The target is the small ribosomal subunit protein bS6, part of the bacterial ribosome. The site is a face of beta strands and neighbouring loops, with hydrophobic side chains bordered by charged ones. The binder is an antibody Fv, its heavy and light chains each numbered sequentially. All structures and binding changes here are computed predictions, not observations.

Target: MAKYEILYIIRPNIEEEAKNALVARFDSILTDNGATVVESKDWEKRRLAYEIQDFREGLYHVVNVEANDATALNEFDRLSKINGDILRHMIVKLDA

Starting binder: VH: EVQLVESGGGLVQPGGSLRLSCAASGFTISDAIMHWVRQAPGKGLEWVAATDPSTGGTTYADSVKGRFTISADTSKNTAYLQMNSLRAEDTAVYYCARLGDVFGDYFDYWGQGTLVTVSS VL: DIQMTQSPSSLSASVGDRVTITCRASQSISIFFAWYQQKPGKAPKLLIYSVIYLDSGVPSRFSGSRSGTDFTLTISSLQPEDFATYYCQQQSGPPTFGQGTKVEIK

The two are predicted to dock like this:
């Protein structure tokens, strides 16, 4: 079982209910594809190093994930890339 | 090609002032967040200050608050560090650095450094 | 204020040795963590960003890892050009650096 941390940036002008639904949806993408979500939490609203889609800040969200293979992480990666509310994402494999 | 060139270092007496410059090329400074990091002789790295030239926002290390002012002139593509009320402890090589990729918040480019010596 | 405690402060090793440098954060910093290399008389150079990703041009013998708040830089087979001081750094809050690890080649 490998451990991962996912960090993704949500556009700062999202409505709170839409943000909560987005987070819940992306947590479900992970669990539906065989991963365990150990923790999913808002990190902070944070200044971006440079502008993305005319935004200079974003809502950072952190997910700690355990998985036996890359299936869930690949699906997360694919869907994050096409979601208009997610500005960037990064998946970091950790030591067990 | 991204380059950062510091200048303005030198010898100054305690209580004196200096202004350091960081001339940027290969990118537009208003698109970036600029930092100053210093290193006392034989010592480690210490963050000093940051500015967002697009908003004028600034942050400072506690050790320099009230004495140092970071700024930028976007028409000259240059960041500055105004250092007042200098102390012997401020003796260091001063680097300017650019904040890197959105996520990691690391310094992707550094200048060569300029030496500031504060002694009586 | 987030403290980064780096160890060891110095080490001597032979060419070909596996070298490990550790950095501990005083609180959770997520992935806002980098390693820098600094050679005498030169500016620091980025080696690793976001815990595990090598900067462009950095040899694959360098690797980074994290377990909780403990971060590790590994050089799998030390080369003569790896003589340098290494610094860890966090930017979850205002940037802070470890004290540095001086690596000397025997």
């Amino acid at each position: 079982m490998a451990k991962y941390e996912i960090l993704y940036i949500i556009r700062p002008n999202i409505e709170e209910e839409a943000k909560n639904a987005l987070v819940a949806r992306f947590d479900s993408i992970l669990t539906d594809n065989g991963a365990t979500v150990v923790e999913s939490k808002d990190w902070e609203k944070r200044r971006l190093a440079y502008e993305i889609q005319d935004f200079r800040e974003g809502l950072y969200h952190v997910v700690n994930v355990e998985a036996n293979d890359a299936t869930a992480l690949n699906e997360f990666d694919r869907l994050s890339k096409i979601n208009g509310d997610i500005l960037r994402h990064m998946i970091v494999k950790l030591d067990a | 090609e991204v380059q950062l060139v510091e200048s303005g270092g030198g010898l100054v007496q305690p209580g004196g002032s200096l202004r350091l410059s960081c001339a940027a090329s290969g990118f537009t400074i208003s698109d970036a967040i600029m930092h100053w990091v210093r290193q006392a002789p034989g010592k480690g790295l210490e963050w000093v200050a940051a500015t967002d030239p697009s908003t004028g926002g600034t942050t400072y290390a506690d050790s320099v608050k009230g004495r140092f002012t970071i700024s930028a002139d976007t028409s000259k593509n240059t960041a500055y560090l105004q250092m007042n009320s200098l102390r012997a402890e401020d003796t260091a090589v001063y680097y300017c650095a650019r904040l890197g990729d959105v996520f990691g918040d690391y310094f992707d480019y550094w200048g060569q450094g300029t030496l500031v010596t504060v002694s009586s | 204020d987030i403290q980064m405690t780096q160890s060891p402060s110095s080490l001597s090793a032979s060419v070909g040795d596996r070298v490990t440098i550790t950095c501990r954060a005083s609180q959770s910093i997520s992935i806002f963590f980098a390693w820098y290399q600094q050679k005498p008389g030169k500016a620091p150079k980025l080696l690793i960003y976001s815990v595990i990703y090598l900067d462009s041009g950095v040899p694959s013998r360098f690797s980074g890892s994290r377990s909780g708040t403990d971060f590790t830089l590994t050089i799998s087979s030390l080369q003569p050009e790896d003589f340098a001081t290494y610094y860890c750094q966090q930017q979850s809050g205002p940037p802070t650096f470890g004290q540095g690890t001086k690596v000397e080649i025997k």

## Design 1: light position 30

Problem: How does light Ser30→Arg affect predicted binding strength?

Solution: Predicted binding weakens. Serine hydrogen-bonds to target Glu5 and rests against Trp43. Arginine forms salt bridges with Glu5 and Glu39 but also nears Lys41, whose like charge may outweigh those gains. The starting binder remains the parent sequence.

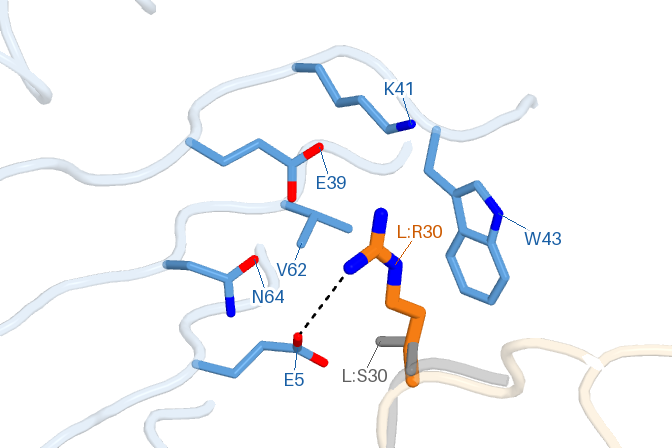
Light Ser30→Arg near target Glu5, Glu39, Lys41 and Trp43, with the old side chain gray, the new orange and the target blue. Throughout, dashed lines are the polar contacts of just the one model drawn; the description keeps to bonds found in a majority of the models.

## Design 2: light position 92

Problem: Is light Ser92→Ala predicted to bind more tightly or loosely than the parent sequence?

Solution: More tightly, in the model. Both residues hydrogen-bond to target Arg46 through their backbone, so the hydroxyl seems dispensable, though the contacts don't explain the gain. This becomes the parent sequence.

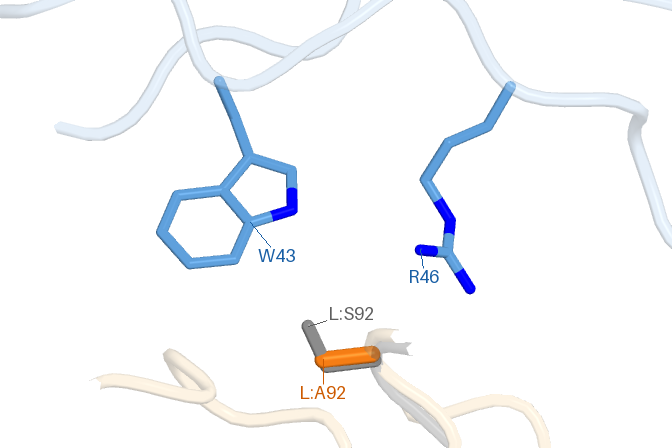
Light Ser92→Ala beside target Trp43 and Arg46.

## Design 3: light CDR1

Problem: Would light Ile29→Phe/Ser30→Arg/Phe32→Tyr likely compromise the hold on the target?

Solution: Yes, severely, by prediction. In the parent, Ile29 grazes target Trp43, Ser30 bonds to Glu5, and Phe32 lies against Leu7, Trp43, Arg46 and Tyr60. The mutant cannot be placed reliably, so its contacts are unknown; three larger side chains may crowd the loop.

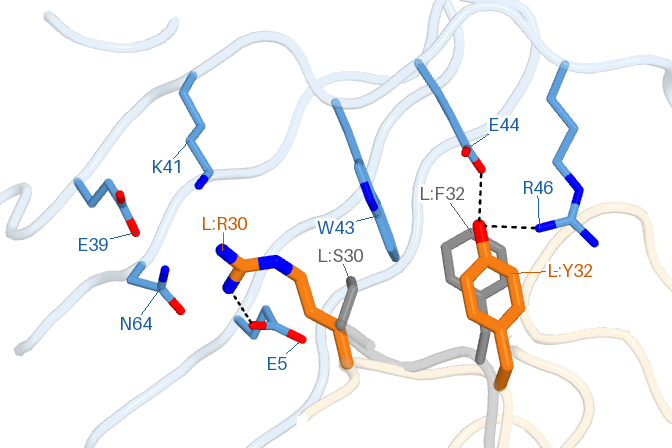
Light Ser30→Arg/Phe32→Tyr with target Glu5, Trp43 and Arg46.

## Design 4: heavy CDR2 and CDR3

Problem: What does heavy Thr55→Ser/Gly104→Leu do to predicted binding?

Solution: Predicted binding strengthens. Glycine has no lasting contact, whereas leucine meets target Met90, a plausible hydrophobic gain. Position 55 stays peripheral, brushing Gln53 instead of Arg47.

The binder also shifts, which further blurs the credit. Heavy Phe103 gains a backbone hydrogen bond to target Tyr60, while heavy Ser54 and Asp101 lose their bonds to Arg56 and Tyr50. Both mutations carry forward.

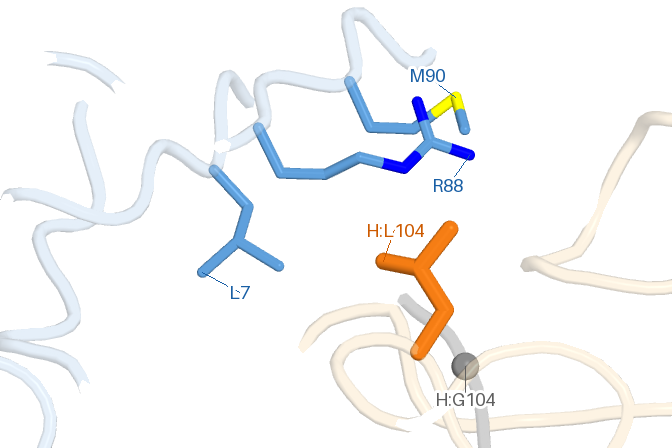
Heavy Gly104→Leu near target Leu7, Arg88 and Met90, with the old binder overlaid on the new pose.

## Design 5: three loops

Problem: Is modelled binding tighter or looser with heavy Asp105→Glu and light Ile52→Thr/Gln91→Ser?

Solution: Tighter, the model says. Aspartate pairs with target Lys45 and Arg47 in the shifted pose, glutamate with Lys45 alone. Threonine gives up most of isoleucine's contact with Val92, and light 91 keeps its backbone bond to Lys45.

The gain may arise nearby, where heavy Asp101 and Phe103 settle against target Arg88 and Tyr60. No mutation can be singled out, and all three join the parent sequence.

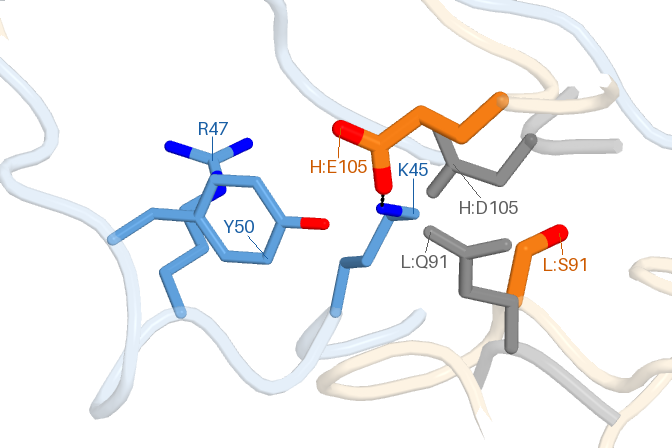
Heavy Asp105→Glu and light Gln91→Ser with target Lys45, Arg47 and Tyr50.

## Design 6: light positions 49 and 91

Problem: Would light Tyr49→Ser/Ser91→Ala likely loosen the hold?

Solution: Unlikely; the predicted hold is about the same. Framework position 49 loses only a glancing contact with target Met90, and alanine preserves the backbone bond to Lys45. The parent sequence stays.

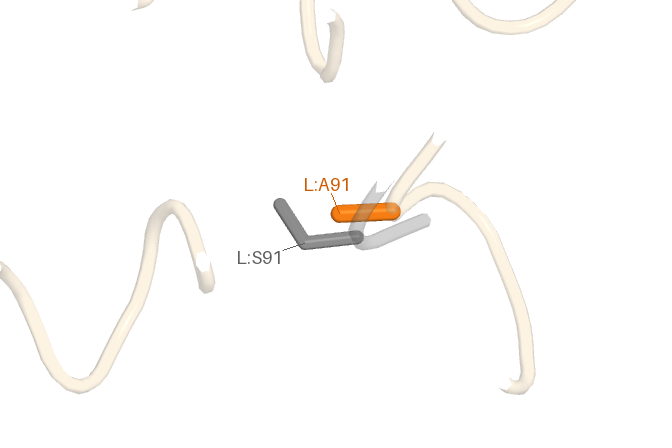
Light Ser91→Ala, with no target residue near enough to draw.

## Design 7: light position 93

Problem: What impact does light Gly93→Leu have on computed affinity?

Solution: Computed affinity hardly changes. Leucine, like glycine, only skims target Arg46, so the added bulk apparently finds nothing to fill. It is not kept.

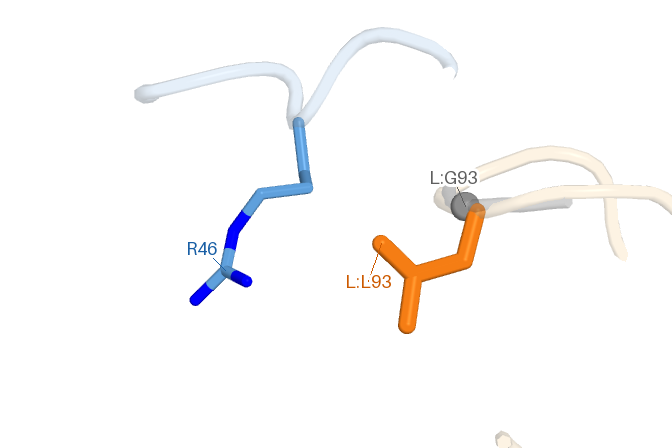
Light Gly93→Leu beside target Arg46.

## Design 8: heavy position 58

Problem: Does heavy Thr58→Leu tighten or loosen modelled binding?

Solution: Neither; it is predicted to bind about as well. Threonine brushes target Glu51, and leucine brushes Glu51 and Gln53, a polar rim offering little to a hydrophobic side chain. Threonine stays.

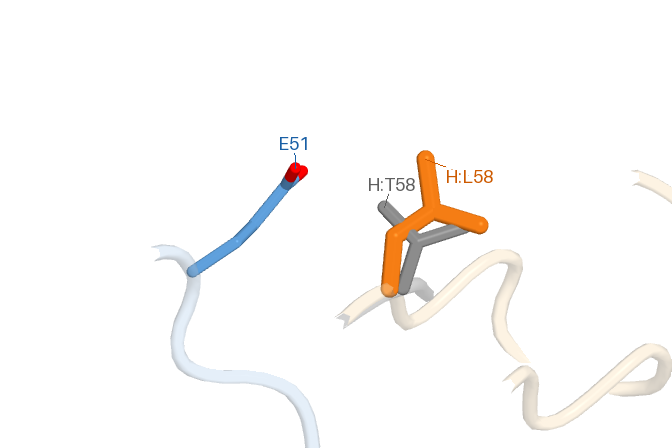
Heavy Thr58→Leu beside target Glu51.

## Design 9: heavy CDR3 and the light chain

Problem: Would heavy Asp101→Pro with light Ser28→Gln/Tyr49→Leu likely compromise the hold?

Solution: Yes, the predicted hold is much weaker. Proline gives up aspartate's salt bridge to target Arg88, while light 28 and 49 remain at the fringes of Trp43 and Met90. The lost charge pair is the likeliest cause, although proline may also constrain the loop.

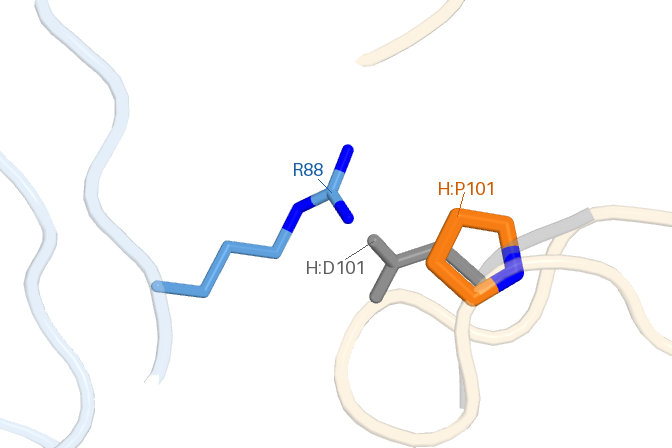
Heavy Asp101→Pro beside target Arg88.

## Design 10: heavy position 52

Problem: How does heavy Asp52→Arg change predicted binding?

Solution: Predicted binding is essentially unaffected. Aspartate lies against target Phe55; arginine instead hydrogen-bonds to Gln53 and pairs with Glu57. Heavy Asp101 loses its packing against Arg88, so gains and losses may cancel. The parent sequence stands.

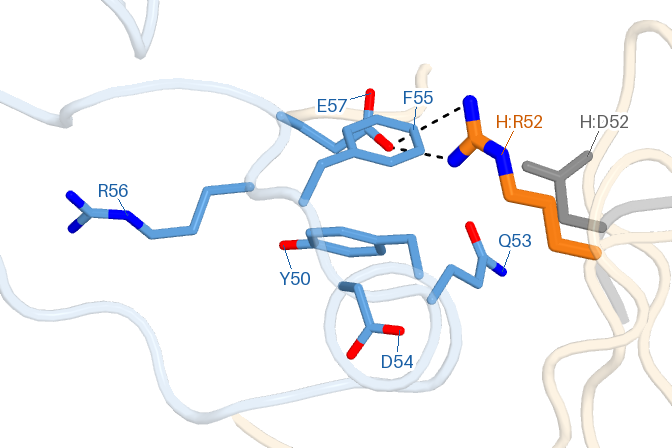
Heavy Asp52→Arg among target Gln53, Phe55 and Glu57.

## Design 11: heavy CDR2 and light CDR1

Problem: Is predicted binding tighter or looser with heavy Asp52→Trp/Gly57→Leu and light Gln27→Arg?

Solution: Looser, by prediction. Tryptophan keeps the contact with target Phe55 and adds Arg56, while leucine reaches Phe55 where glycine had no stable contact. Light 27 trades a faint touch on Arg46 for one on Trp43. These contacts don't explain the loss.

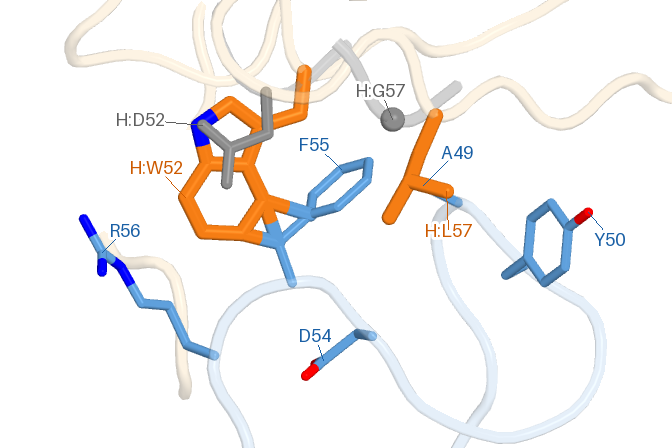
Heavy Asp52→Trp/Gly57→Leu near target Phe55 and Arg56.

## Design 12: heavy positions 51 and 104

Problem: Would heavy Thr51→Arg/Leu104→Asn likely weaken the hold?

Solution: Yes, the modelled hold falls sharply. Asparagine still meets target Met90, but a polar amide probably suits that greasy surface less than leucine does. Arginine loses threonine's slight contact with Phe55 and may share the blame. Heavy Asp101 also stops packing against Arg88.

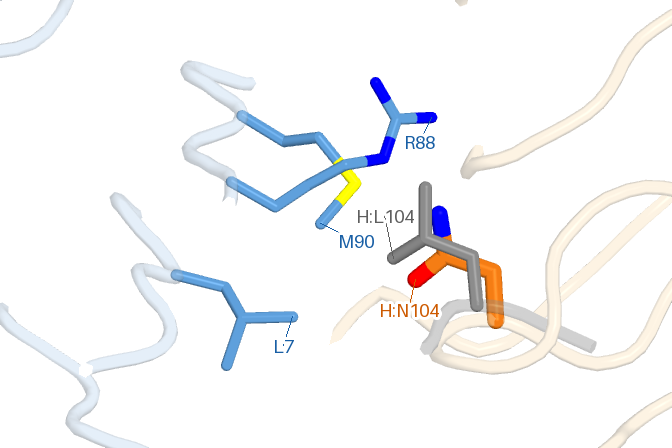
Heavy Leu104→Asn near target Leu7, Arg88 and Met90.

## Design 13: light position 32

Problem: What does light Phe32→Arg do to computed affinity?

Solution: Computed affinity drops steeply. Phenylalanine nestles among target Leu7, Trp43, Lys45 and Tyr60. Arginine abandons that packing and brings a positive charge near Arg46. The binder shifts, and both heavy Glu105 and light Ser91 lose their bonds to Lys45. The ring appears to anchor this region.

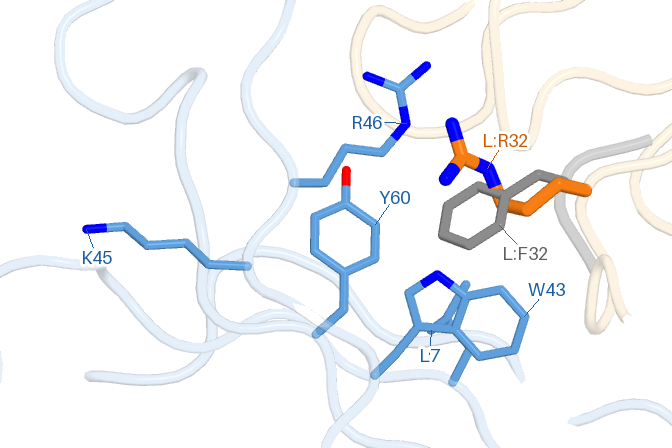
Light Phe32→Arg among target Leu7, Trp43, Lys45, Arg46 and Tyr60.

## Design 14: a loop trio across both chains

Problem: Does heavy Asp101→Asn with light Thr52→Val/Ser91→Asn tighten or loosen predicted binding?

Solution: Predicted binding loosens. Valine sits more closely on target Val92 than threonine does, and light 91 retains its backbone bond to Lys45. Neutral Asn101, however, cannot form the salt bridge to Arg88, and heavy Phe103 loses Arg88 too. With design 9, this suggests the negative charge matters.

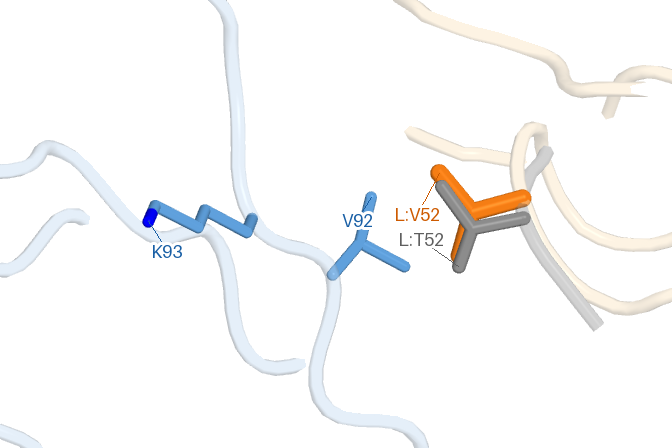
Light Thr52→Val beside target Val92 and Lys93.

## Design 15: CDR1 of both chains

Problem: Would heavy Asp31→Leu with light Phe32→Tyr likely compromise the hold?

Solution: Yes, the predicted loss is large. Heavy 31 gives up only a faint contact with target Arg56. Tyrosine keeps Leu7, Trp43 and Lys45 but loses Tyr60, and hydrogen bonds from heavy Phe103 to Tyr60 and light Ser65 to Asp95 disappear. The pocket may have no room for a hydroxyl, though tyrosine is never tested alone.

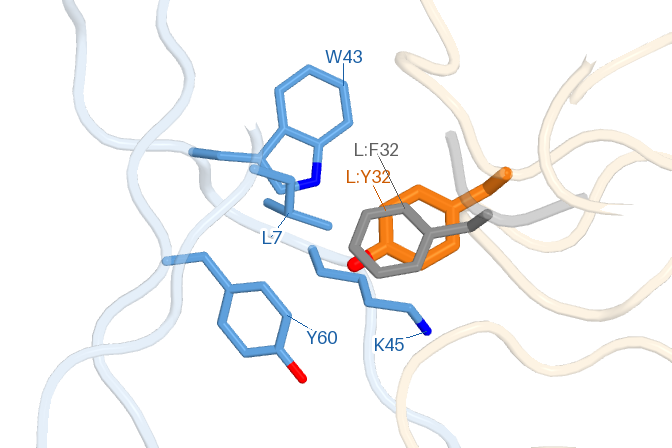
Light Phe32→Tyr among target Leu7, Trp43, Lys45 and Tyr60.

## Design 16: heavy 59, light 31 and 53

Problem: How do heavy Thr59→Trp and light Ile31→Val/Tyr53→Lys affect modelled binding?

Solution: Modelled binding decreases. Heavy 59 moves from target Phe55 to Leu48. The shorter valine no longer reaches Met90, and lysine keeps tyrosine's bond to the Ile91 backbone but loses its packing there. Heavy Leu104 also leaves Met90. Although light Ser50 moves in, thinner hydrophobic cover is a plausible cause.

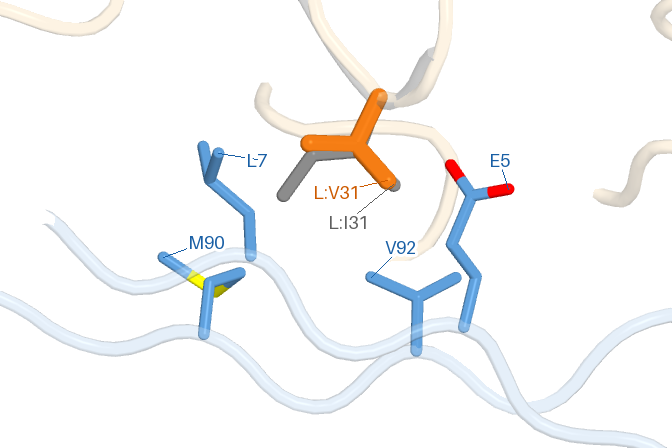
Light Ile31→Val near target Glu5, Leu7, Met90 and Val92.

## Design 17: heavy 104 and light 53

Problem: Is heavy Leu104→Tyr with light Tyr53→Lys predicted to bind more tightly or loosely?

Solution: More loosely, in the model. Tyrosine at heavy 104 keeps target Met90 and adds Leu7, while lysine again loses packing against Ile91. Both designs carrying this lysine fare worse, which casts suspicion on it without clearing the bulkier Tyr104.

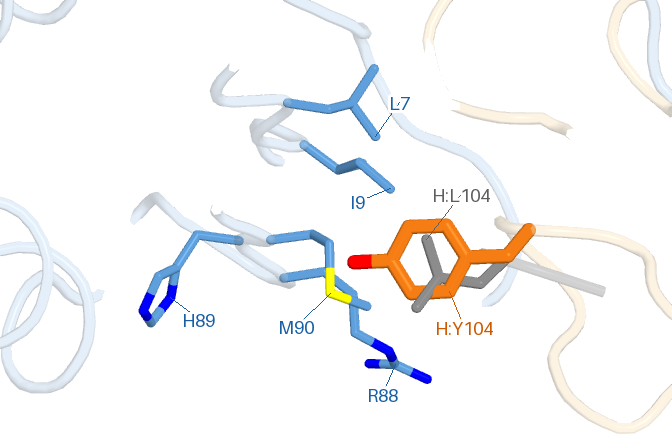
Heavy Leu104→Tyr near target Leu7, Ile9 and Met90.

## What the target wants

The best binder is design 5, carrying heavy Thr55→Ser/Gly104→Leu/Asp105→Glu and light Ile52→Thr/Gln91→Ser/Ser92→Ala. Its interface is confidently modelled, and its predicted binding is far stronger than the starting binder's.

Final binder: VH: EVQLVESGGGLVQPGGSLRLSCAASGFTISDAIMHWVRQAPGKGLEWVAATDPSSGGTTYADSVKGRFTISADTSKNTAYLQMNSLRAEDTAVYYCARLGDVFLEYFDYWGQGTLVTVSS VL: DIQMTQSPSSLSASVGDRVTITCRASQSISIFFAWYQQKPGKAPKLLIYSVTYLDSGVPSRFSGSRSGTDFTLTISSLQPEDFATYYCQQSAGPPTFGQGTKVEIK

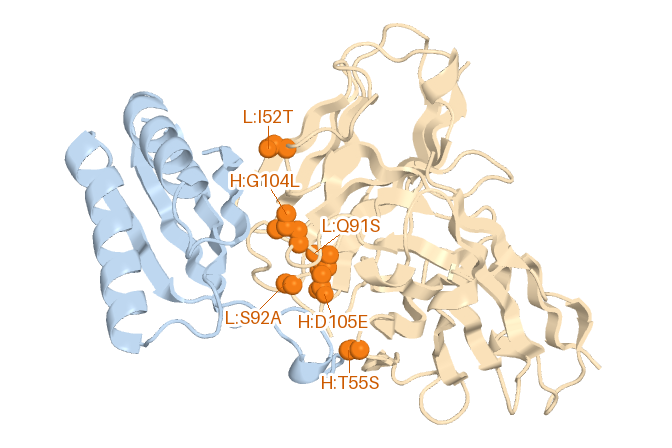
The final complex, with the target pale blue, the binder pale orange and mutated side chains as orange spheres.

The predictions favor a hydrophobic centre: light Phe32 against target Leu7, Trp43 and Tyr60, heavy Phe103 against Ile9 and Tyr60, and heavy Leu104, light Ile31 and light Tyr53 around Met90. At the edges they favor acidic side chains, heavy Asp101 facing target Arg88 and heavy Glu105 facing Lys45. Small residues suffice at light 91 and 92, which bond through their backbone. Light Ser30 and framework Arg66 engage target Glu5.

The predictions disfavor arginine at light 30 or 32, near the target's own positive charges. Less certainly, since other mutations came along, they discourage tyrosine at light 32, lysine at light 53, and replacing heavy Asp101 or Leu104. Extra bulk at heavy 58 or light 93 brings no predicted benefit.